# Designing a minibinder against dihydrofolate reductase

The binder covers a surface of dihydrofolate reductase made largely of loops, where aromatic and aliphatic side chains lie among several lysines and an arginine. The binder itself has 63 residues and three helices.

Target sequence: MNISLIAAISKNLVIGYKNKIPWYLPEDLKWFKQKTINKNIIMGRLTWESIKKKPLPMRKNIVISSNEIKQEGIIWADSISNAIISAQYNQEIMIIGGAKIYKEMLFYANKLYLTHIDIDIVGDAYFPEYKLYPYWKTLFRKKNTKNKMNPYNYSFEILSR

Starting binder: MKVLTEEDAAAVNALLASVFSRKGGRANSADKEEARKLYEIFSKADDDDHLAYLSFFSEVINQ

None of these binders has been made or tested, so all structures and binding effects are predictions. Each variant is built on the best design so far, called the parent. Residues belong to the binder unless marked as the target's.

## 1. D8E+D49G+E59S

D8 in helix 1 has no lasting target contact. In helix 3, D49 forms salt bridges with target K33 and R59, and E59 with target K20. Is predicted binding weaker or stronger with these replacements?

Result: Much weaker. The variant cannot be placed reliably on the target, plausibly because two acids facing positive charges are gone.

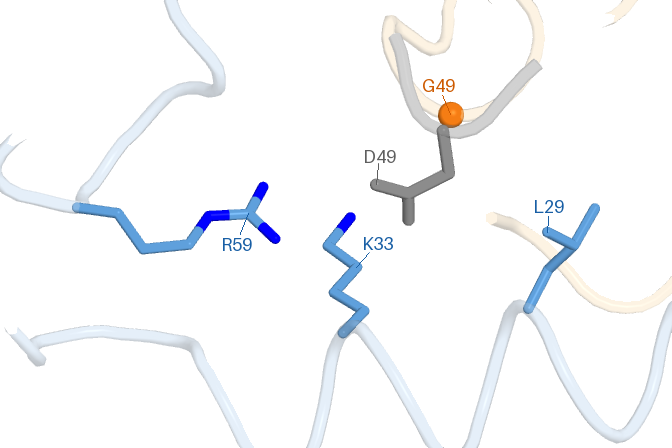
D49G, laid onto the parent's pose, near target L29, K33 and R59 (old side chain gray, new orange, target blue). Throughout, dashed lines are the polar contacts of just the one model drawn; some don't hold up in repeat predictions, and the text doesn't count them.

## 2. F20M

F20 in helix 1 rests against target Y17, K18, K20 and P22. What is your call on methionine: keep, cut or indifferent?

Result: Indifferent; predicted binding is flat and the parent stays. Methionine reaches all of these but target K18, suggesting that the ring is dispensable.

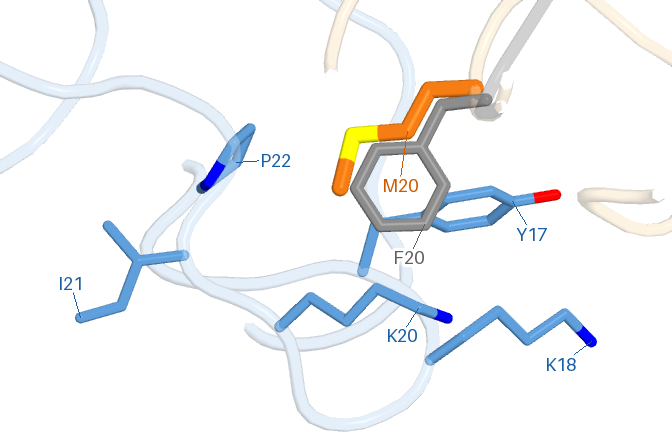
F20M beside target Y17, K18, K20 and P22.

## 3. L4P

L4, in a loop, grazes target Y24 and M149. Does proline strengthen binding?

Result: Yes, predicted binding improves, and this becomes the parent. The contacts are unchanged and do not explain the gain; proline may stiffen the loop.

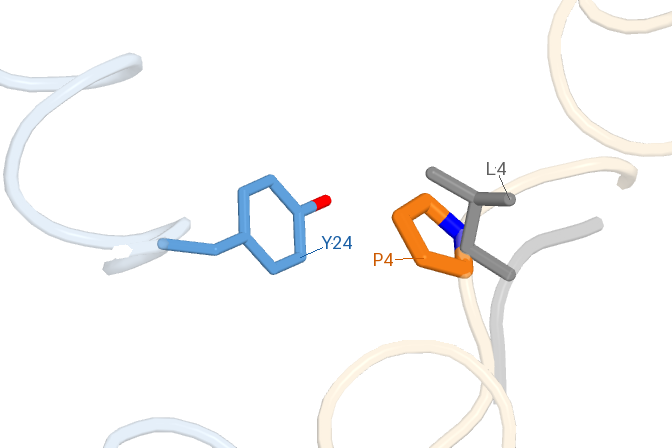
L4P near target Y24.

## 4. P4L+A14S+H50N

P4 brushes target Y24 and M149, and A14 in helix 1 has no regular partner. H50 in helix 3 hydrogen-bonds to target Y24 and touches target L29. Does this variant raise, lower or preserve binding?

Result: It lowers predicted binding sharply. N50 only skims those partners, and salt bridges to target K33 and K54 disappear. Losing histidine probably matters, but the helpful proline goes too.

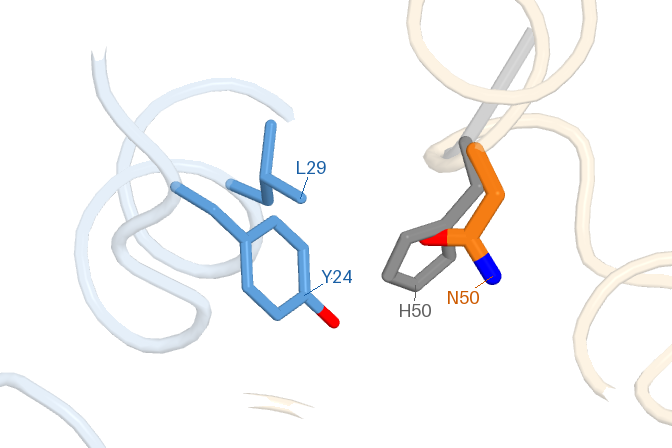
H50N beside target Y24 and L29.

## 5. L16M+H50D+Y53F

L16 in helix 1 contacts target P22 and W23. In helix 3, H50 hydrogen-bonds to target Y24, and Y53 to the backbone of target W23. Weaker or stronger?

Result: Far weaker in the prediction, with no dependable binding arrangement. Phenylalanine lacks tyrosine's hydroxyl and aspartate lacks histidine's ring; either loss could contribute.

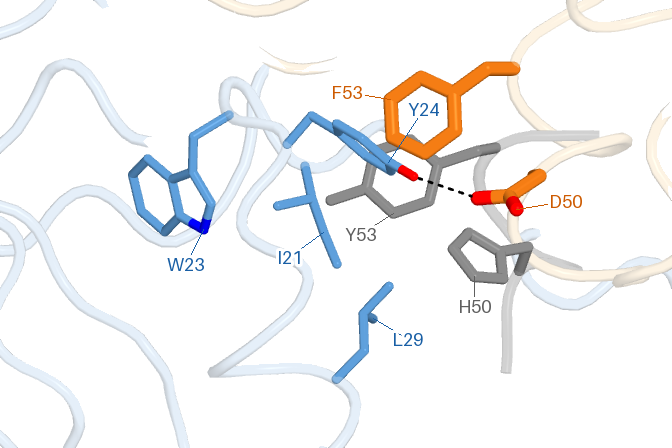
Y53F and H50D near target I21, W23, Y24 and L29.

## 6. S55N

S55 in helix 3 lies against target K52. Keep asparagine, cut it, or stay indifferent?

Result: Cut; predicted binding worsens. N55 adds contact with target S50, but D49 loses its salt bridge to target K33. A larger side chain may shift the helix.

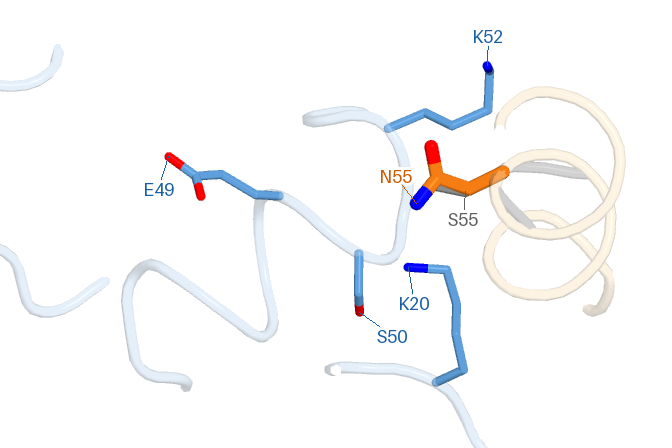
S55N among target K20, E49, S50 and K52.

## 7. E6D+F42V+L54D

E6 in helix 1 touches target K148 and M149, F42 in helix 2 meets target Y24, and L54 in helix 3 grazes target K52. Do these replacements strengthen binding?

Result: No, modelled binding gets much weaker. V42 hardly reaches target Y24, and salt bridges to target K33 and K54 vanish. Removing hydrophobic bulk may disturb both the interface and the binder's fold.

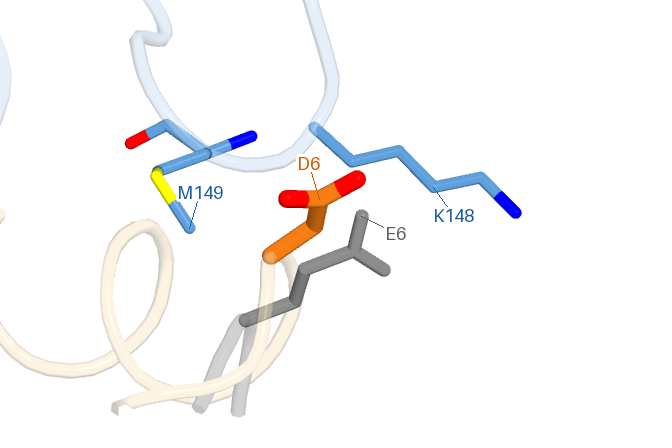
E6D beside target K148 and M149.

## 8. F20L

F20 lies along target loop residues Y17, K18, K20 and P22. Does leucine raise, lower or preserve binding?

Result: It preserves predicted binding, and the parent stays. L20 keeps those partners and backbone hydrogen bonds form with target K18, while L16 loses target P22. The changes may offset each other.

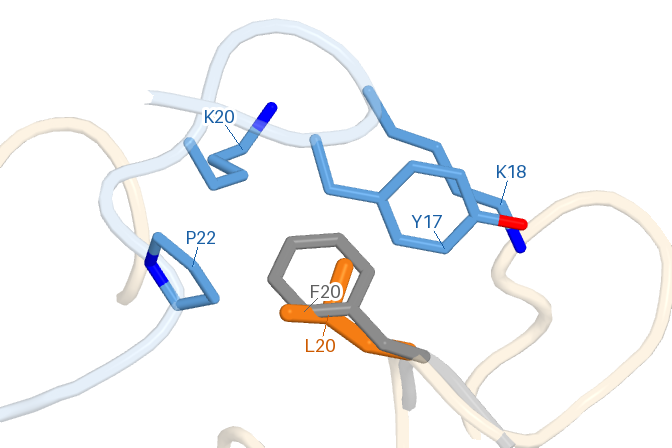
F20L beside target Y17, K18, K20 and P22.

## 9. E6A

E6 sits against target K148 and M149. Is binding weaker or stronger with alanine?

Result: Neither, by prediction, so E6 remains. Alanine touches the same residues, suggesting that the charge adds little here.

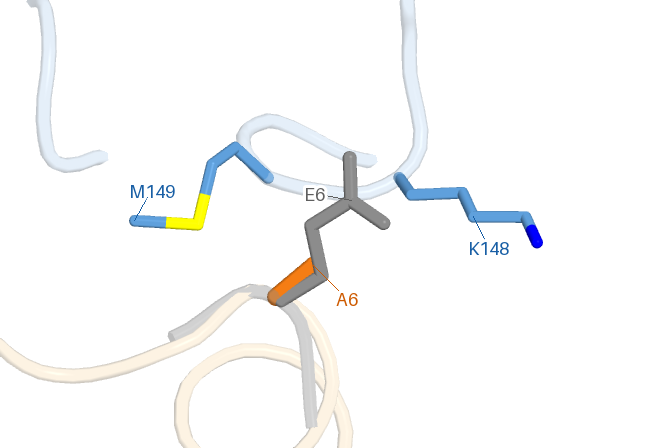
E6A beside target K148 and M149.

## 10. D48E+A52P+S58E

In helix 3, D48 pairs with target K54 and touches target P57, A52 skims target I21, S50 and I51, and S58 has no lasting contact. Your call: keep, cut or indifferent?

Result: Keep; predicted binding improves, and all three enter the parent. E48 now forms salt bridges with target K33 and R59, P52 nestles against target I21 and I51, and E58 pairs with target K52. Charge pairing and hydrophobic fit may both help.

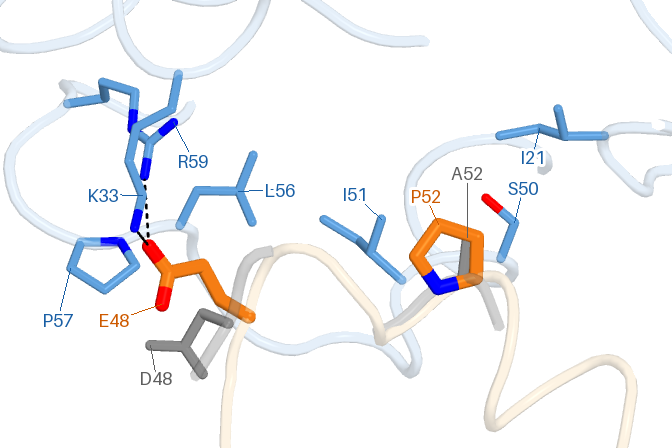
D48E and A52P near target I21, K33, I51, P57 and R59.

## 11. T5I+N13M+E59D

Loop residue T5 grazes target M149, N13 in helix 1 hydrogen-bonds to the backbone of target Y24, and E59 pairs with target K20. Does this variant strengthen binding?

Result: No, computed binding weakens. D59 keeps its salt bridge, but M13 loses the hydrogen bond, a possible cause. F42 also leaves target Y24, and D49 no longer pairs with target K33.

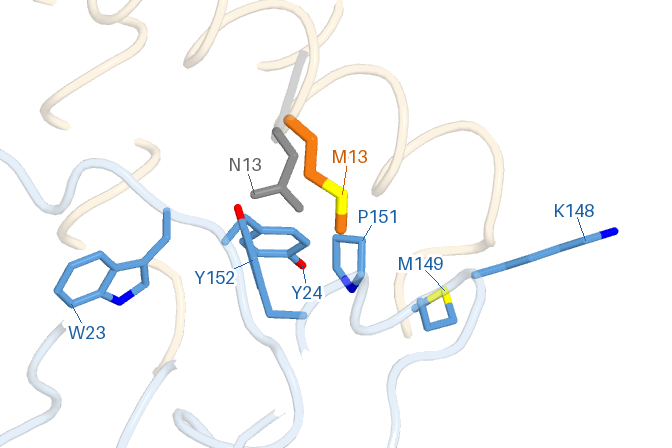
N13M near target W23, Y24 and P151.

## 12. S55P

In this parent, S55 only brushes target K20, E49, S50 and K52. Does proline raise, lower or preserve binding?

Result: It lowers expected binding. P55 presses against target K52, while H50 loses its hold on target Y24 and E48 its salt bridge to target K33. Like asparagine, proline here may unsettle helix 3.

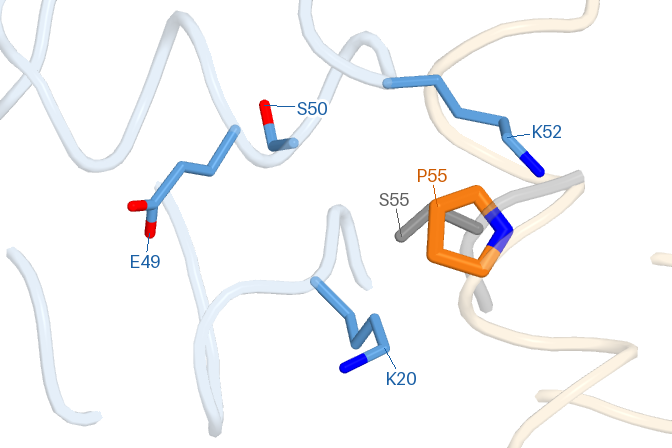
S55P among target K20, E49, S50 and K52.

## 13. E48Y+F56L+E58S

Along helix 3, E48 pairs with target K33 and R59, F56 leans on target K20, and E58 pairs with target K52. Weaker or stronger?

Result: Predicted binding is much weaker. L56 still meets target K20, but Y48 retains only target P57 and S58 has no stable partner. The lost salt bridges are a likely cause.

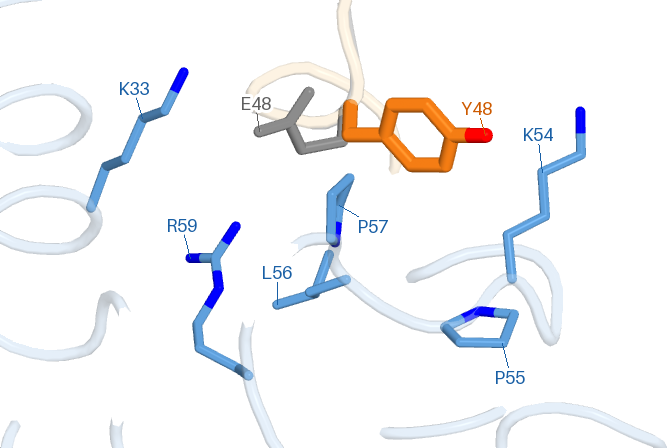
E48Y near target K33, L56, P57 and R59.

## 14. F20L

F20 still contacts target Y17, K18, K20 and P22, now in a parent with a revised helix 3. Is leucine one to keep, cut or be indifferent to?

Result: Indifferent; computed binding is flat and F20 stays. Again a backbone hydrogen bond to target K18 appears as L16 loses target P22, perhaps an even trade.

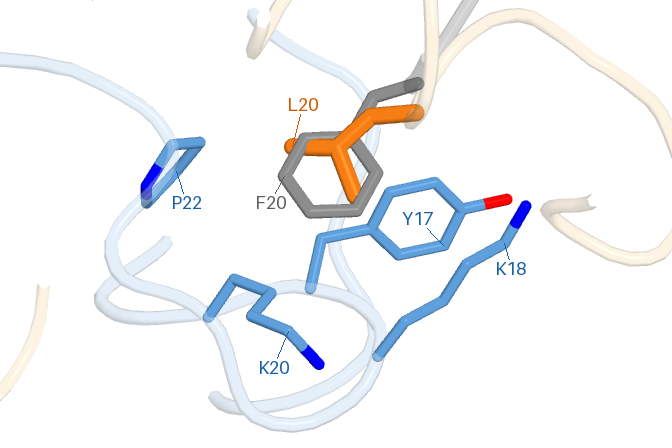
F20L with target Y17, K18, K20 and P22.

## 15. L16V+L51H+E58K

L16 touches target P22 and W23, L51 in helix 3 lies against target I51, K52 and K54, and E58 pairs with target K52. Do these replacements strengthen binding?

Result: No, predicted binding falls steeply. V16 keeps its partners, H51 loses target K52, and K58 puts a positive charge beside that lysine. Repulsion and poorer packing may both contribute.

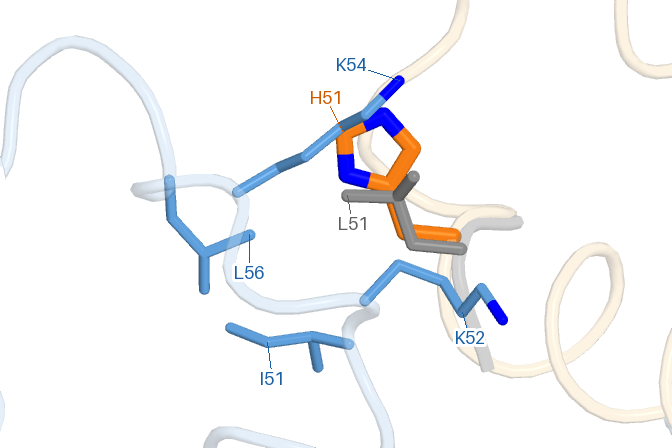
L51H near target I51, K52, K54 and L56.

## 16. P52V

P52 fits against target I21 and I51. Does valine raise, lower or preserve binding?

Result: It lowers modelled binding. V52 trades target I51 for target S50, and Y53 loses target I21. Proline's compact ring seems to suit this space better.

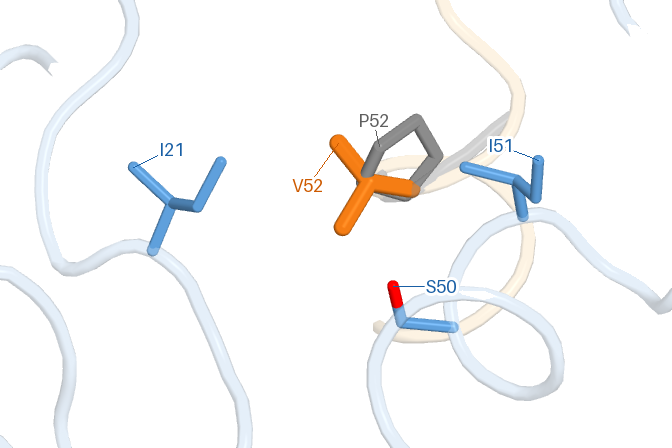
P52V beside target I21, S50 and I51.

## 17. P52M

The ring of P52 meets the same two target isoleucines. Is binding weaker or stronger with methionine?

Result: Weaker, as computed. M52 reaches target I21, S50 and I51, yet Y53 again loses target I21. Both replacements may disturb the neighbouring tyrosine.

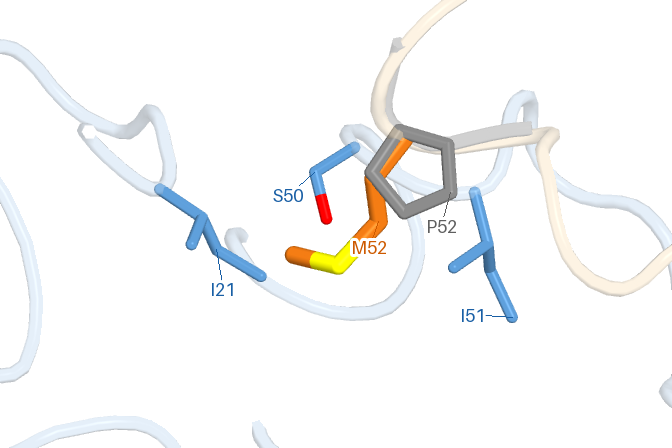
P52M beside target I21, S50 and I51.

## What this target wants

The best design is variant 10, which carries L4P+D48E+A52P+S58E and is predicted to bind far better than the start.

Final binder: MKVPTEEDAAAVNALLASVFSRKGGRANSADKEEARKLYEIFSKADDEDHLPYLSFFEEVINQ

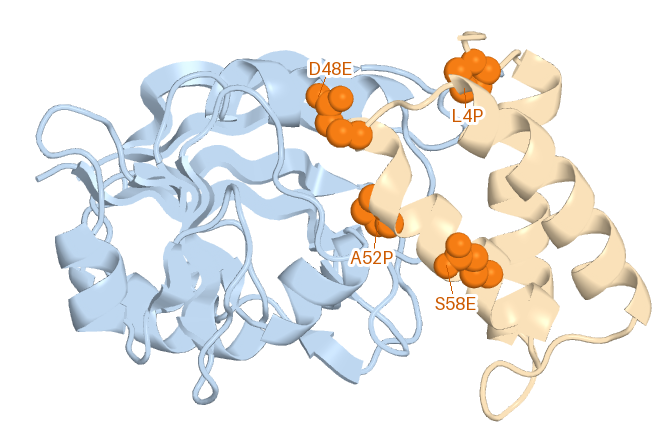
The final complex, with the target pale blue, the binder pale orange and side chains that differ from the start as orange spheres.

The predictions favor acids facing the target's positive charges: E48 and D49 toward target K33 and R59, E58 toward target K52, and E59 toward target K20. Around target W23 and Y24, they favor hydrogen bonds from N13, H50 and Y53, with hydrophobic support from L16 and F42. These preferences come from combined replacements, so each residue's share is uncertain.

Single replacements favor proline at binder positions 4 and 52 and serine at 55. Position 20 accepts phenylalanine, leucine or methionine, and position 6 accepts alanine. The predictions argue against stripping acids from helix 3, placing a positive charge near target K52, enlarging binder positions 52 or 55, and giving up the hydrogen bonds to target W23 and Y24.